# Side-chain replacements in a nanobody directed at a DUF2771 family protein

An aspartate flanked by two glutamines on a strand marked the site studied on the target, a DUF2771 family protein. The surrounding surface offered both aliphatic side chains and glutamates.

Target sequence: MMLRIRRTLAAVFLAAASVGLTACTPSIPSVTWYANGKAVDVGPALYCNINATLEPDCPVFNGPVAKLALRPGDGVQVNIPSGLYDAPWTLVVTYGDESERTSITRTEKTYSYVVKPPRGKSITQIDLQVLVPIAGTDGGVEYTPAQLWVLEVTPA

Starting nanobody: QVQLQESGGGTVQPGGSLKLSCSAAPESISSLYIVGWFRQAPGQEREFVAGIDLLLGITYYADSVKGRFTISRDNAMNAVYLQMNSVKAEDTAVYYCAATRRWVNFWEPEKVKYWGQGTQVTVSS

In silico complex, binder last:
Amino acid sequence: MMLRIRRTLAAVFLAAASVGLTACTPSIPSVTWYANGKAVDVGPALYCNINATLEPDCPVFNGPVAKLALRPGDGVQVNIPSGLYDAPWTLVVTYGDESERTSITRTEKTYSYVVKPPRGKSITQIDLQVLVPIAGTDGGVEYTPAQLWVLEVTPA
Amino acid sequence: QVQLQESGGGTVQPGGSLKLSCSAAPESISSLYIVGWFRQAPGQEREFVAGIDLLLGITYYADSVKGRFTISRDNAMNAVYLQMNSVKAEDTAVYYCAATRRWVNFWEPEKVKYWGQGTQVTVSS
């Protein structure tokens, strides 16, 4: 009747399904930093979530830092992956000898952002801070930065 | 430049408590990114104790002090505190306030740019 054909076809389909089921287990996104013709894709330095009990859960607490070499005046592009671009974020940009720090906040959907240093300034570090929702004191929603991707600039 | 100033050091009995304070001038604590504490016993290297990320609000503790020490900030008082509870003889050291203007792996003293002068904590019977 059909049992041998079904087993043979099921084996072929299972093998094809096995090949098509490449182990993609997305959990903790990485961020791509691009400058000076080079790109680095690095996971978070800190990755915390606030669960239903309002306790922080931090699968990554002491994670990696991306590194790129820049020339004076070079800008940096950050690529926001789909897991992050719906969340509010702040880029904290550090310049020179670390005496100056600025921030750029976005709440709208953003796929990438280009940081250009002002004239006469050199980027030292960029921190992408992603905000997560938490319960407010009166039952509303507040946001706290809990997830961090860092680019450290090395001398070129 | 910012200058860090510690206070609150002294002698305390084992099992007792002590509170250290760190302030910054001429800029306030709010101009910093991470503020925290290192300690150094005679003949030892400086070791990380605790830190607070002032932008993220996340705290860091060395394993040796977890559950006994608490780091906190008070923006109104322009200060970062280290509450030391259940102190032990091995907590005897000079305690240094330390700070950065960027995020770093703060447990590494070579990553820290700003240091206070230190305050002595002595745990003795």

All structures and changes in binding described here were computed predictions, not measurements. Residues were numbered sequentially along each chain, without an antibody numbering scheme. Each variant was made from the parent sequence, the best design up to that point, and every replacement was in the nanobody.

## L to Y at position 56

In the starting design, L56 of CDR2 lay against target Q129, P145 and L148. With tyrosine in its place, computed binding went down sharply. Y56 hydrogen-bonded to target T90 and touched Q129, L131 and P145 but no longer L148, suggesting that the rigid ring could not settle where leucine had.

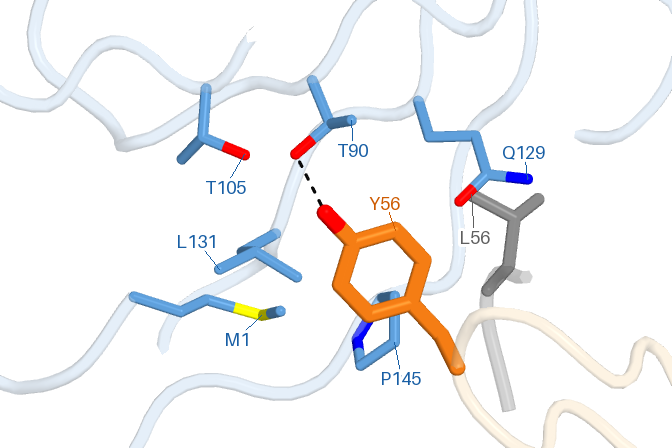
L (gray, overlaid on the new pose) to Y (orange) at position 56, with target residues including T90, Q129, L131 and P145 in blue. Dashes in these pictures mark polar contacts in a single prediction; the description keeps to bonds found in a majority of the models.

## W to H at position 103

W103 of CDR3 covered target A45, V65, L148 and V150, while its backbone hydrogen-bonded to Q125. The histidine variant was a far poorer predicted binder and could not be placed reliably. A smaller, more polar ring probably covered this hydrophobic patch inadequately.

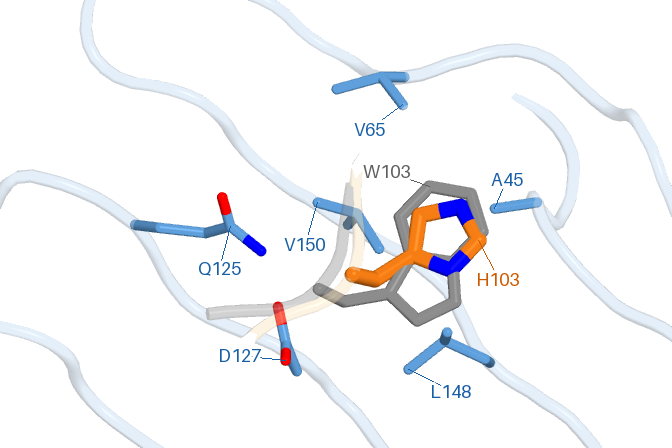
W to H at position 103, beside target A45, V65, L148 and V150.

## Y to I at position 33 and R to Y at position 102

Y33 of CDR1 hydrogen-bonded to target D127 and Q129, and R102 of CDR3 formed salt bridges with target E98 and E152 and a hydrogen bond to Q125. The double replacement was expected to hurt greatly. No dependable binding orientation emerged, and the loss of either set of polar contacts could have been responsible.

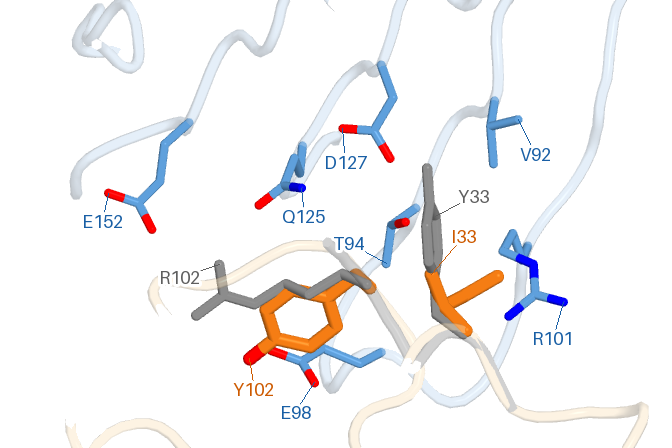
Y to I at position 33 and R to Y at position 102, overlaid on the parent pose near target E98, Q125, D127 and E152.

## S to N at position 31 and K to N at position 113

The backbone of S31 in CDR1 hydrogen-bonded to target R101, and K113 of CDR3 bonded to the backbone of target D97. With asparagine at both positions, the nanobody was predicted to bind more weakly. N31 kept its backbone bond, whereas N113 only grazed target E98. Losing a positive charge beside an acidic loop was the likelier cause, although it was not tested alone.

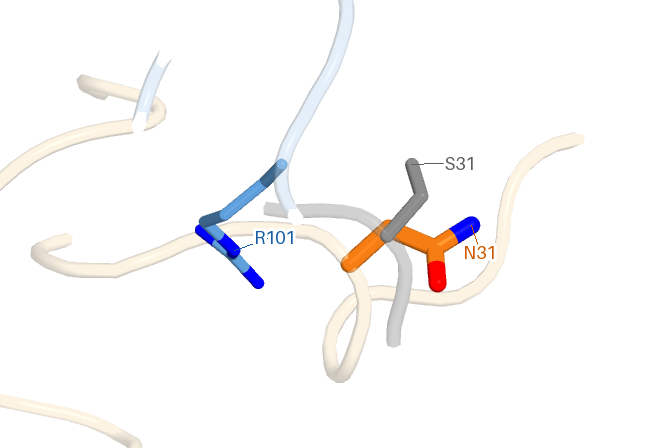
S to N at position 31, with target R101.

## Y to D at position 33

Aspartate replaced the tyrosine that rested on target D127 and bonded to both D127 and Q129. Computed binding fell steeply, and the arrangement of the complex became uncertain. Repulsion between the new carboxylate and D127 plausibly compounded the loss of tyrosine's reach.

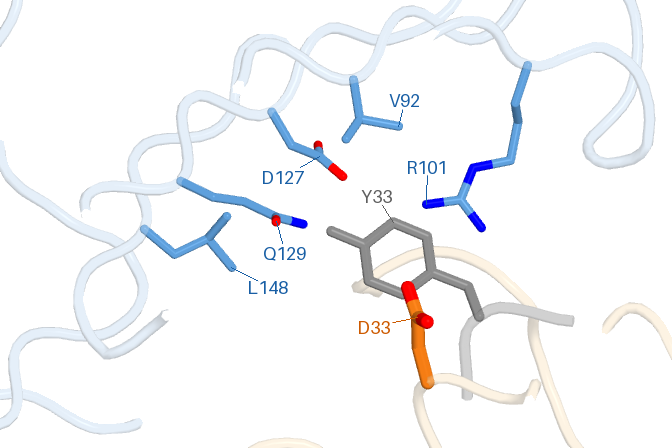
Y to D at position 33, near target R101, D127 and Q129.

## N to F at position 105

N105 of CDR3 made only glancing contact with target loop residues N62 and G63. Phenylalanine gave a poorer predicted binder. Its ring did lie against N62, so the contacts offered no clear explanation.

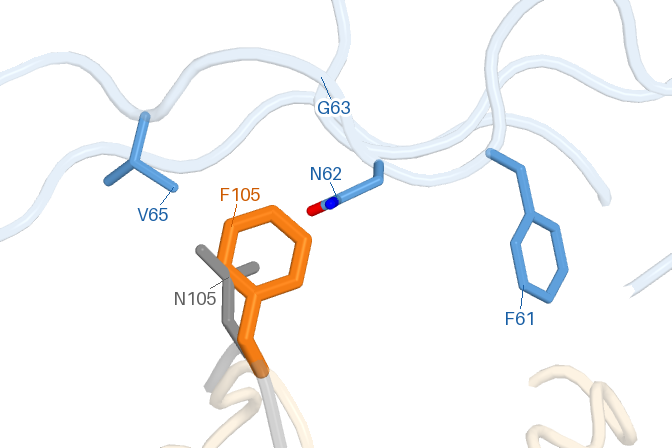
N to F at position 105, alongside target F61, N62, G63 and V65.

## L to M at position 56

Methionine took the place of the leucine that touched target Q129, P145 and L148. Computed binding went up markedly, and this variant became the parent sequence. M56 retained those contacts and added target A146 and Q147, although the backbone of nanobody R101 lost its hydrogen bond to target R101. The flexible, unbranched chain appeared to follow the strand more closely than leucine or tyrosine could.

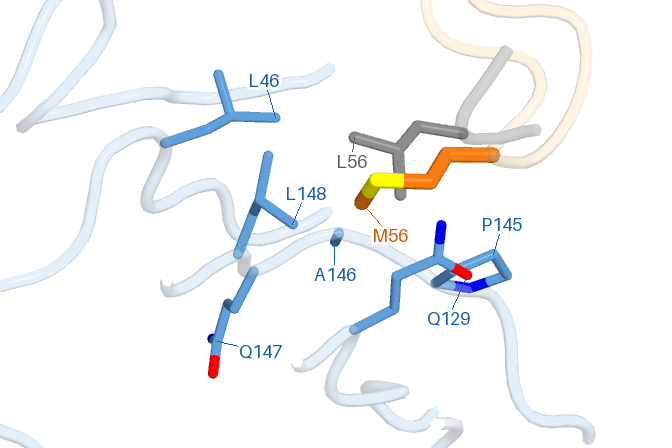
L to M at position 56, with target Q129 and P145 through L148.

## R to L at position 101

Nanobody R101, in CDR3, leaned on target E98. Replacing it with leucine left computed binding essentially unchanged, and the parent sequence was retained. L101 also lay against E98, and its backbone bonded to target R101, implying that a positive charge was dispensable here.

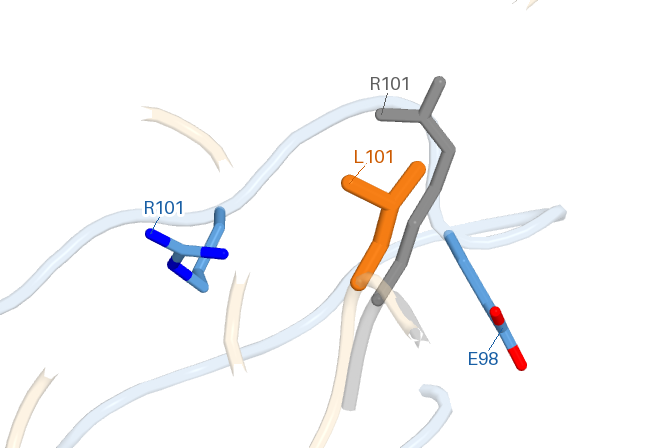
R to L at position 101, next to target E98 and R101.

## I to R at position 58 and W to V at position 103

I58 of CDR2 contacted target L46 and A146, while W103 sat on target A45, L148 and V150. The variant with both replacements was predicted to bind much more weakly and had no trustworthy placement. Each replacement probably removed hydrophobic packing, but their effects could not be separated.

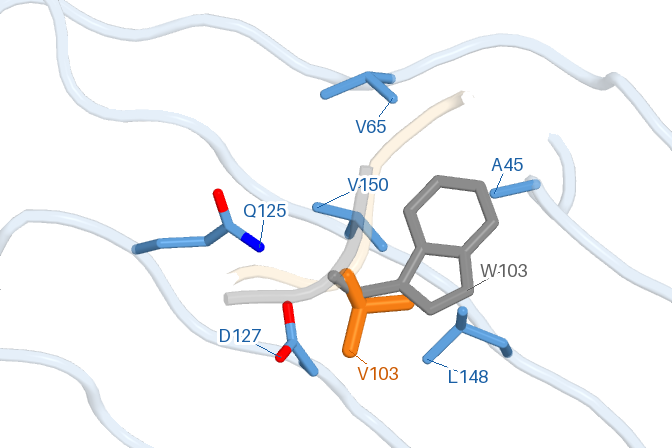
W to V at position 103, superimposed on the parent pose with target A45, V65, L148 and V150.

## R to L at position 101 and W to N at position 107

In CDR3 of the parent sequence, R101 touched target E98 and W107 rested on target F61 and N62. Changing both made little difference to predicted binding, and neither replacement was kept. L101 maintained the E98 contact while N107 merely brushed N62, so this tryptophan seemed to contribute little.

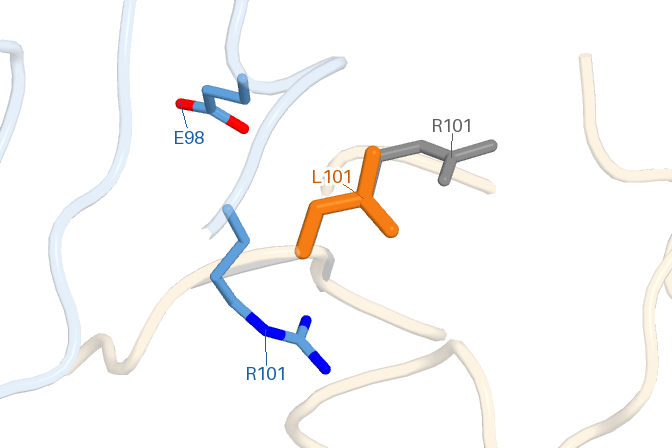
R to L at position 101 in the double variant, with target E98 and R101.

## R to G at position 101

Glycine removed the side chain with which nanobody R101 met target E98. Computed binding went down, even though G101 made backbone hydrogen bonds to target E98 and R101 and nanobody K113 gained contact with E98. Since leucine had been tolerated, the position probably needed a side chain for packing or for restraining the loop.

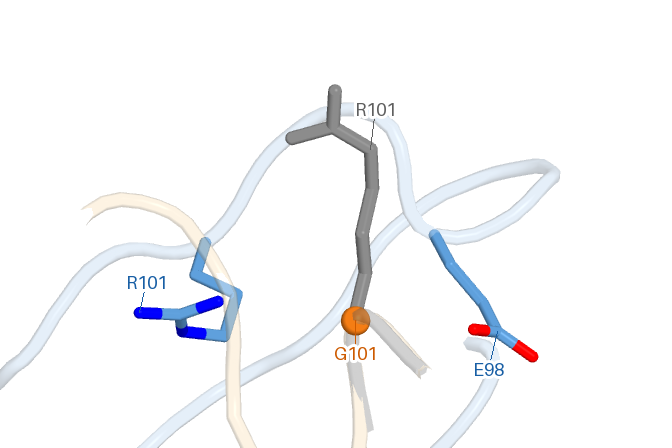
R to G at position 101, with the parent overlaid on the new pose beside target E98 and R101.

## L to Y at position 55

L55 of CDR2 lay against target V92 and R101. Tyrosine here was expected to hurt. Y55 kept both contacts and hydrogen-bonded to target R101, as did the backbone of nanobody R101, leaving the decline unexplained by the contacts.

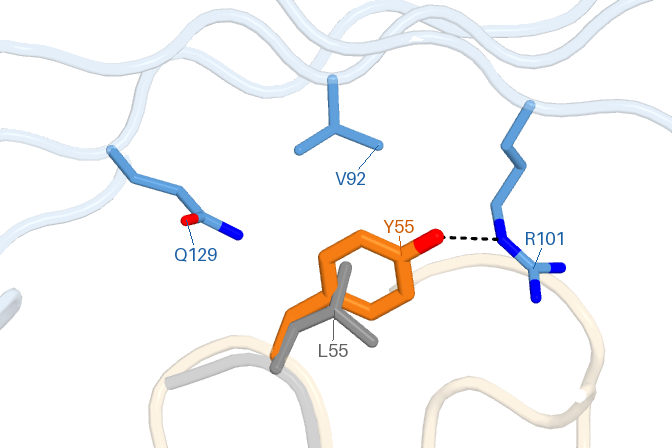
L to Y at position 55, near target V92, R101 and Q129.

## S to E at position 31 and M to Q at position 56

S31 bonded through its backbone to target R101, and M56 spanned target Q129 and P145 through L148. Together the replacements produced a far poorer predicted binder. E31 scarcely reached target R101, nanobody L55 lost contact with that residue, and Q56 packed against P145 alone. Glutamine may have been too polar for methionine's place, though E31 could have shared the blame.

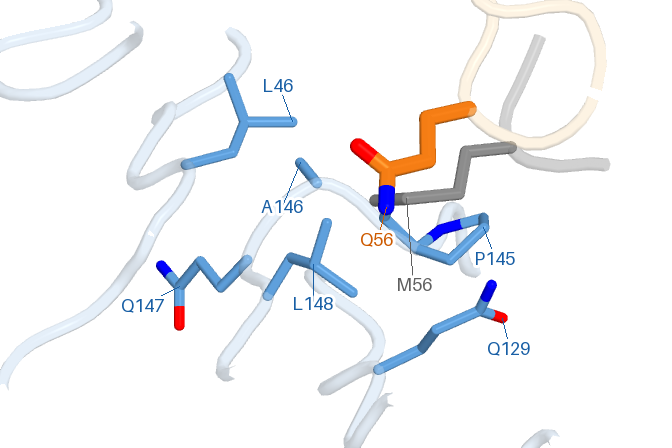
M to Q at position 56, with target L46, Q129 and P145 through L148.

## M to W at position 56 and W to Q at position 107

M56 ran along target P145 through L148, and W107 met target F61 and N62. With both replaced, computed binding dropped substantially. W56 bonded to target Q129 and touched L131 and P145 but left A146 through L148. Q107 hardly met N62, and nanobody L55 parted from target R101. The earlier tolerance of asparagine at 107 pointed to the bulky ring at 56 as the likelier cause.

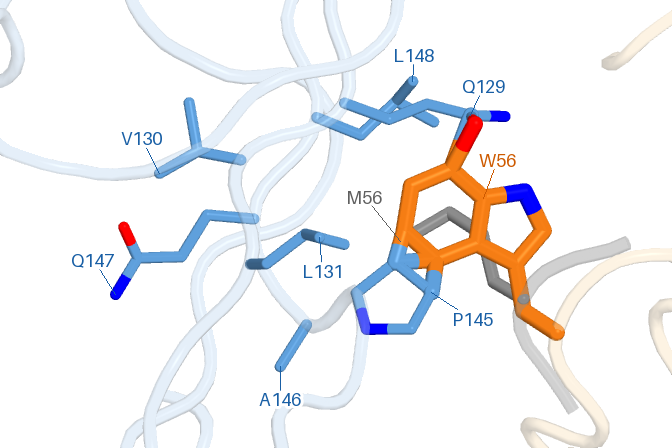
M to W at position 56, among target Q129, L131 and P145 through L148.

## Y to F at position 33

This replacement deleted only the hydroxyl through which Y33 bonded to target D127 and Q129. The variant was predicted to bind far more weakly. F33 made only marginal contacts, and CDR2 rearranged: L55 moved from target V92 and R101 to Q129, while M56 exchanged Q129 for target L46. The hydrogen bonds thus appeared to hold the neighbouring loop in register as well.

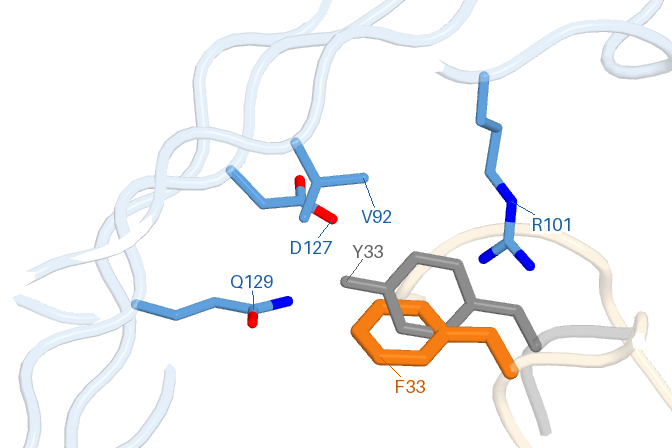
Y to F at position 33, facing target V92, R101, D127 and Q129.

## Y to R at position 33 and N to H at position 105

Y33 bonded to target D127 and Q129, and N105, in this parent sequence, to target N62. The double variant was predicted to bind more tightly, and both replacements were carried forward. R33 formed a salt bridge with D127 and kept a hydrogen bond to Q129, while H105 bonded to the backbone of target G63. A long, positively charged donor plausibly suited the aspartate, but neither replacement could be credited alone.

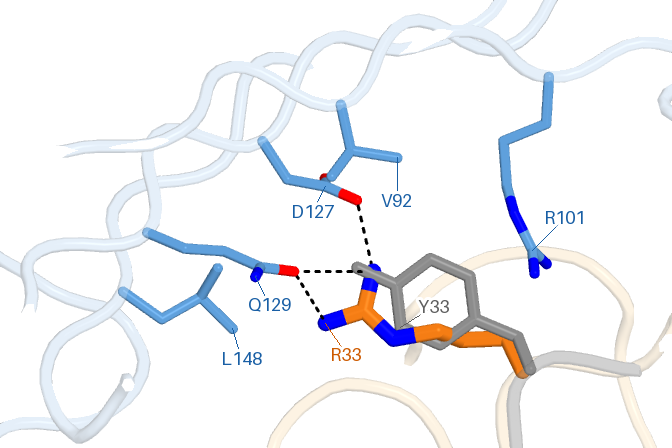
Y to R at position 33, with target V92, D127, Q129 and L148.

## L to V at position 55 and T to Y at position 59

Within CDR2, L55 touched target V92 and R101, whereas T59 had no consistent partner. Computed binding declined when both were replaced. The nanobody shifted, with V55 only skimming target Q129 and P145 and Y59 reaching target M2. H105 gained a bond to target N62, but M56 lost target L148. Either the shorter valine or the added ring might have displaced the loop.

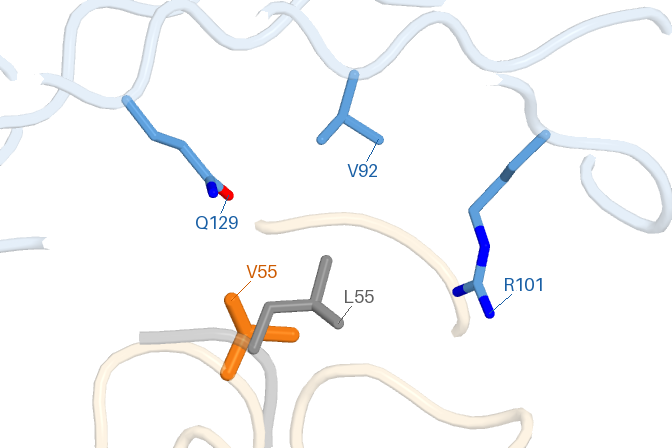
L to V at position 55, beside target V92, R101 and Q129.

## R to Y at position 33 and R to T at position 102

R33 was paired with target D127, and R102 with target E98 and E152. Replacing both arginines gave a poorer predicted binder. Y33 hydrogen-bonded to D127 and Q129 as before, T102 lay against target T94, E98 and Q125, and nanobody K113 lost its bond to target D97. The missing salt bridges probably accounted for the decline, in unknown proportions.

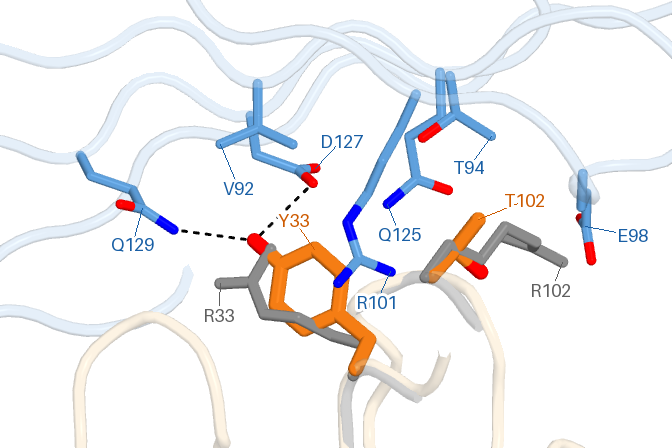
R to Y at position 33 and R to T at position 102, with target T94, E98, Q125, D127 and Q129.

## The resulting design and the preferences of the site

The best design combined Y to R at position 33, L to M at position 56 and N to H at position 105. It was a far better predicted binder than the starting nanobody, and its interface was modelled with confidence.

Final sequence: QVQLQESGGGTVQPGGSLKLSCSAAPESISSLRIVGWFRQAPGQEREFVAGIDLLMGITYYADSVKGRFTISRDNAMNAVYLQMNSVKAEDTAVYYCAATRRWVHFWEPEKVKYWGQGTQVTVSS

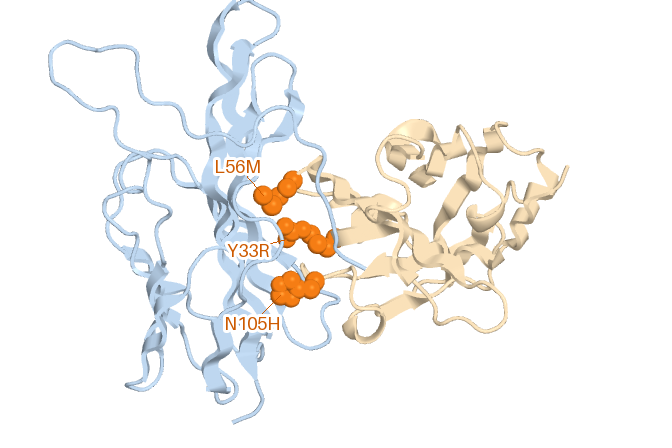
The final complex, with the target in pale blue, the nanobody in pale orange and the side chains that differ from the start as orange spheres.

The predictions favored an interface carried by nanobody positions 33, 56 and 103. Position 33 called for a long hydrogen-bond donor reaching target D127 and Q129, either tyrosine or arginine, the latter tested only alongside H105. Position 56 was best served by a flexible, nonpolar methionine along target P145 through L148, and position 103 by tryptophan over target A45, L148 and V150. Leucine was preferred at 55, and paired replacements suggested keeping R102 and K113 positive beside target D97, E98 and E152. Position 101 accepted leucine, and 107 accepted asparagine in combination with it.

The predictions disfavored aspartate or phenylalanine at 33, aromatic rings at 55 and 56, smaller residues at 103, glycine at 101 and phenylalanine at 105. An added hydrogen bond or contact did not by itself ensure tighter computed binding, which rose only in variants that preserved both the polar contacts at D127 and the hydrophobic packing around L148.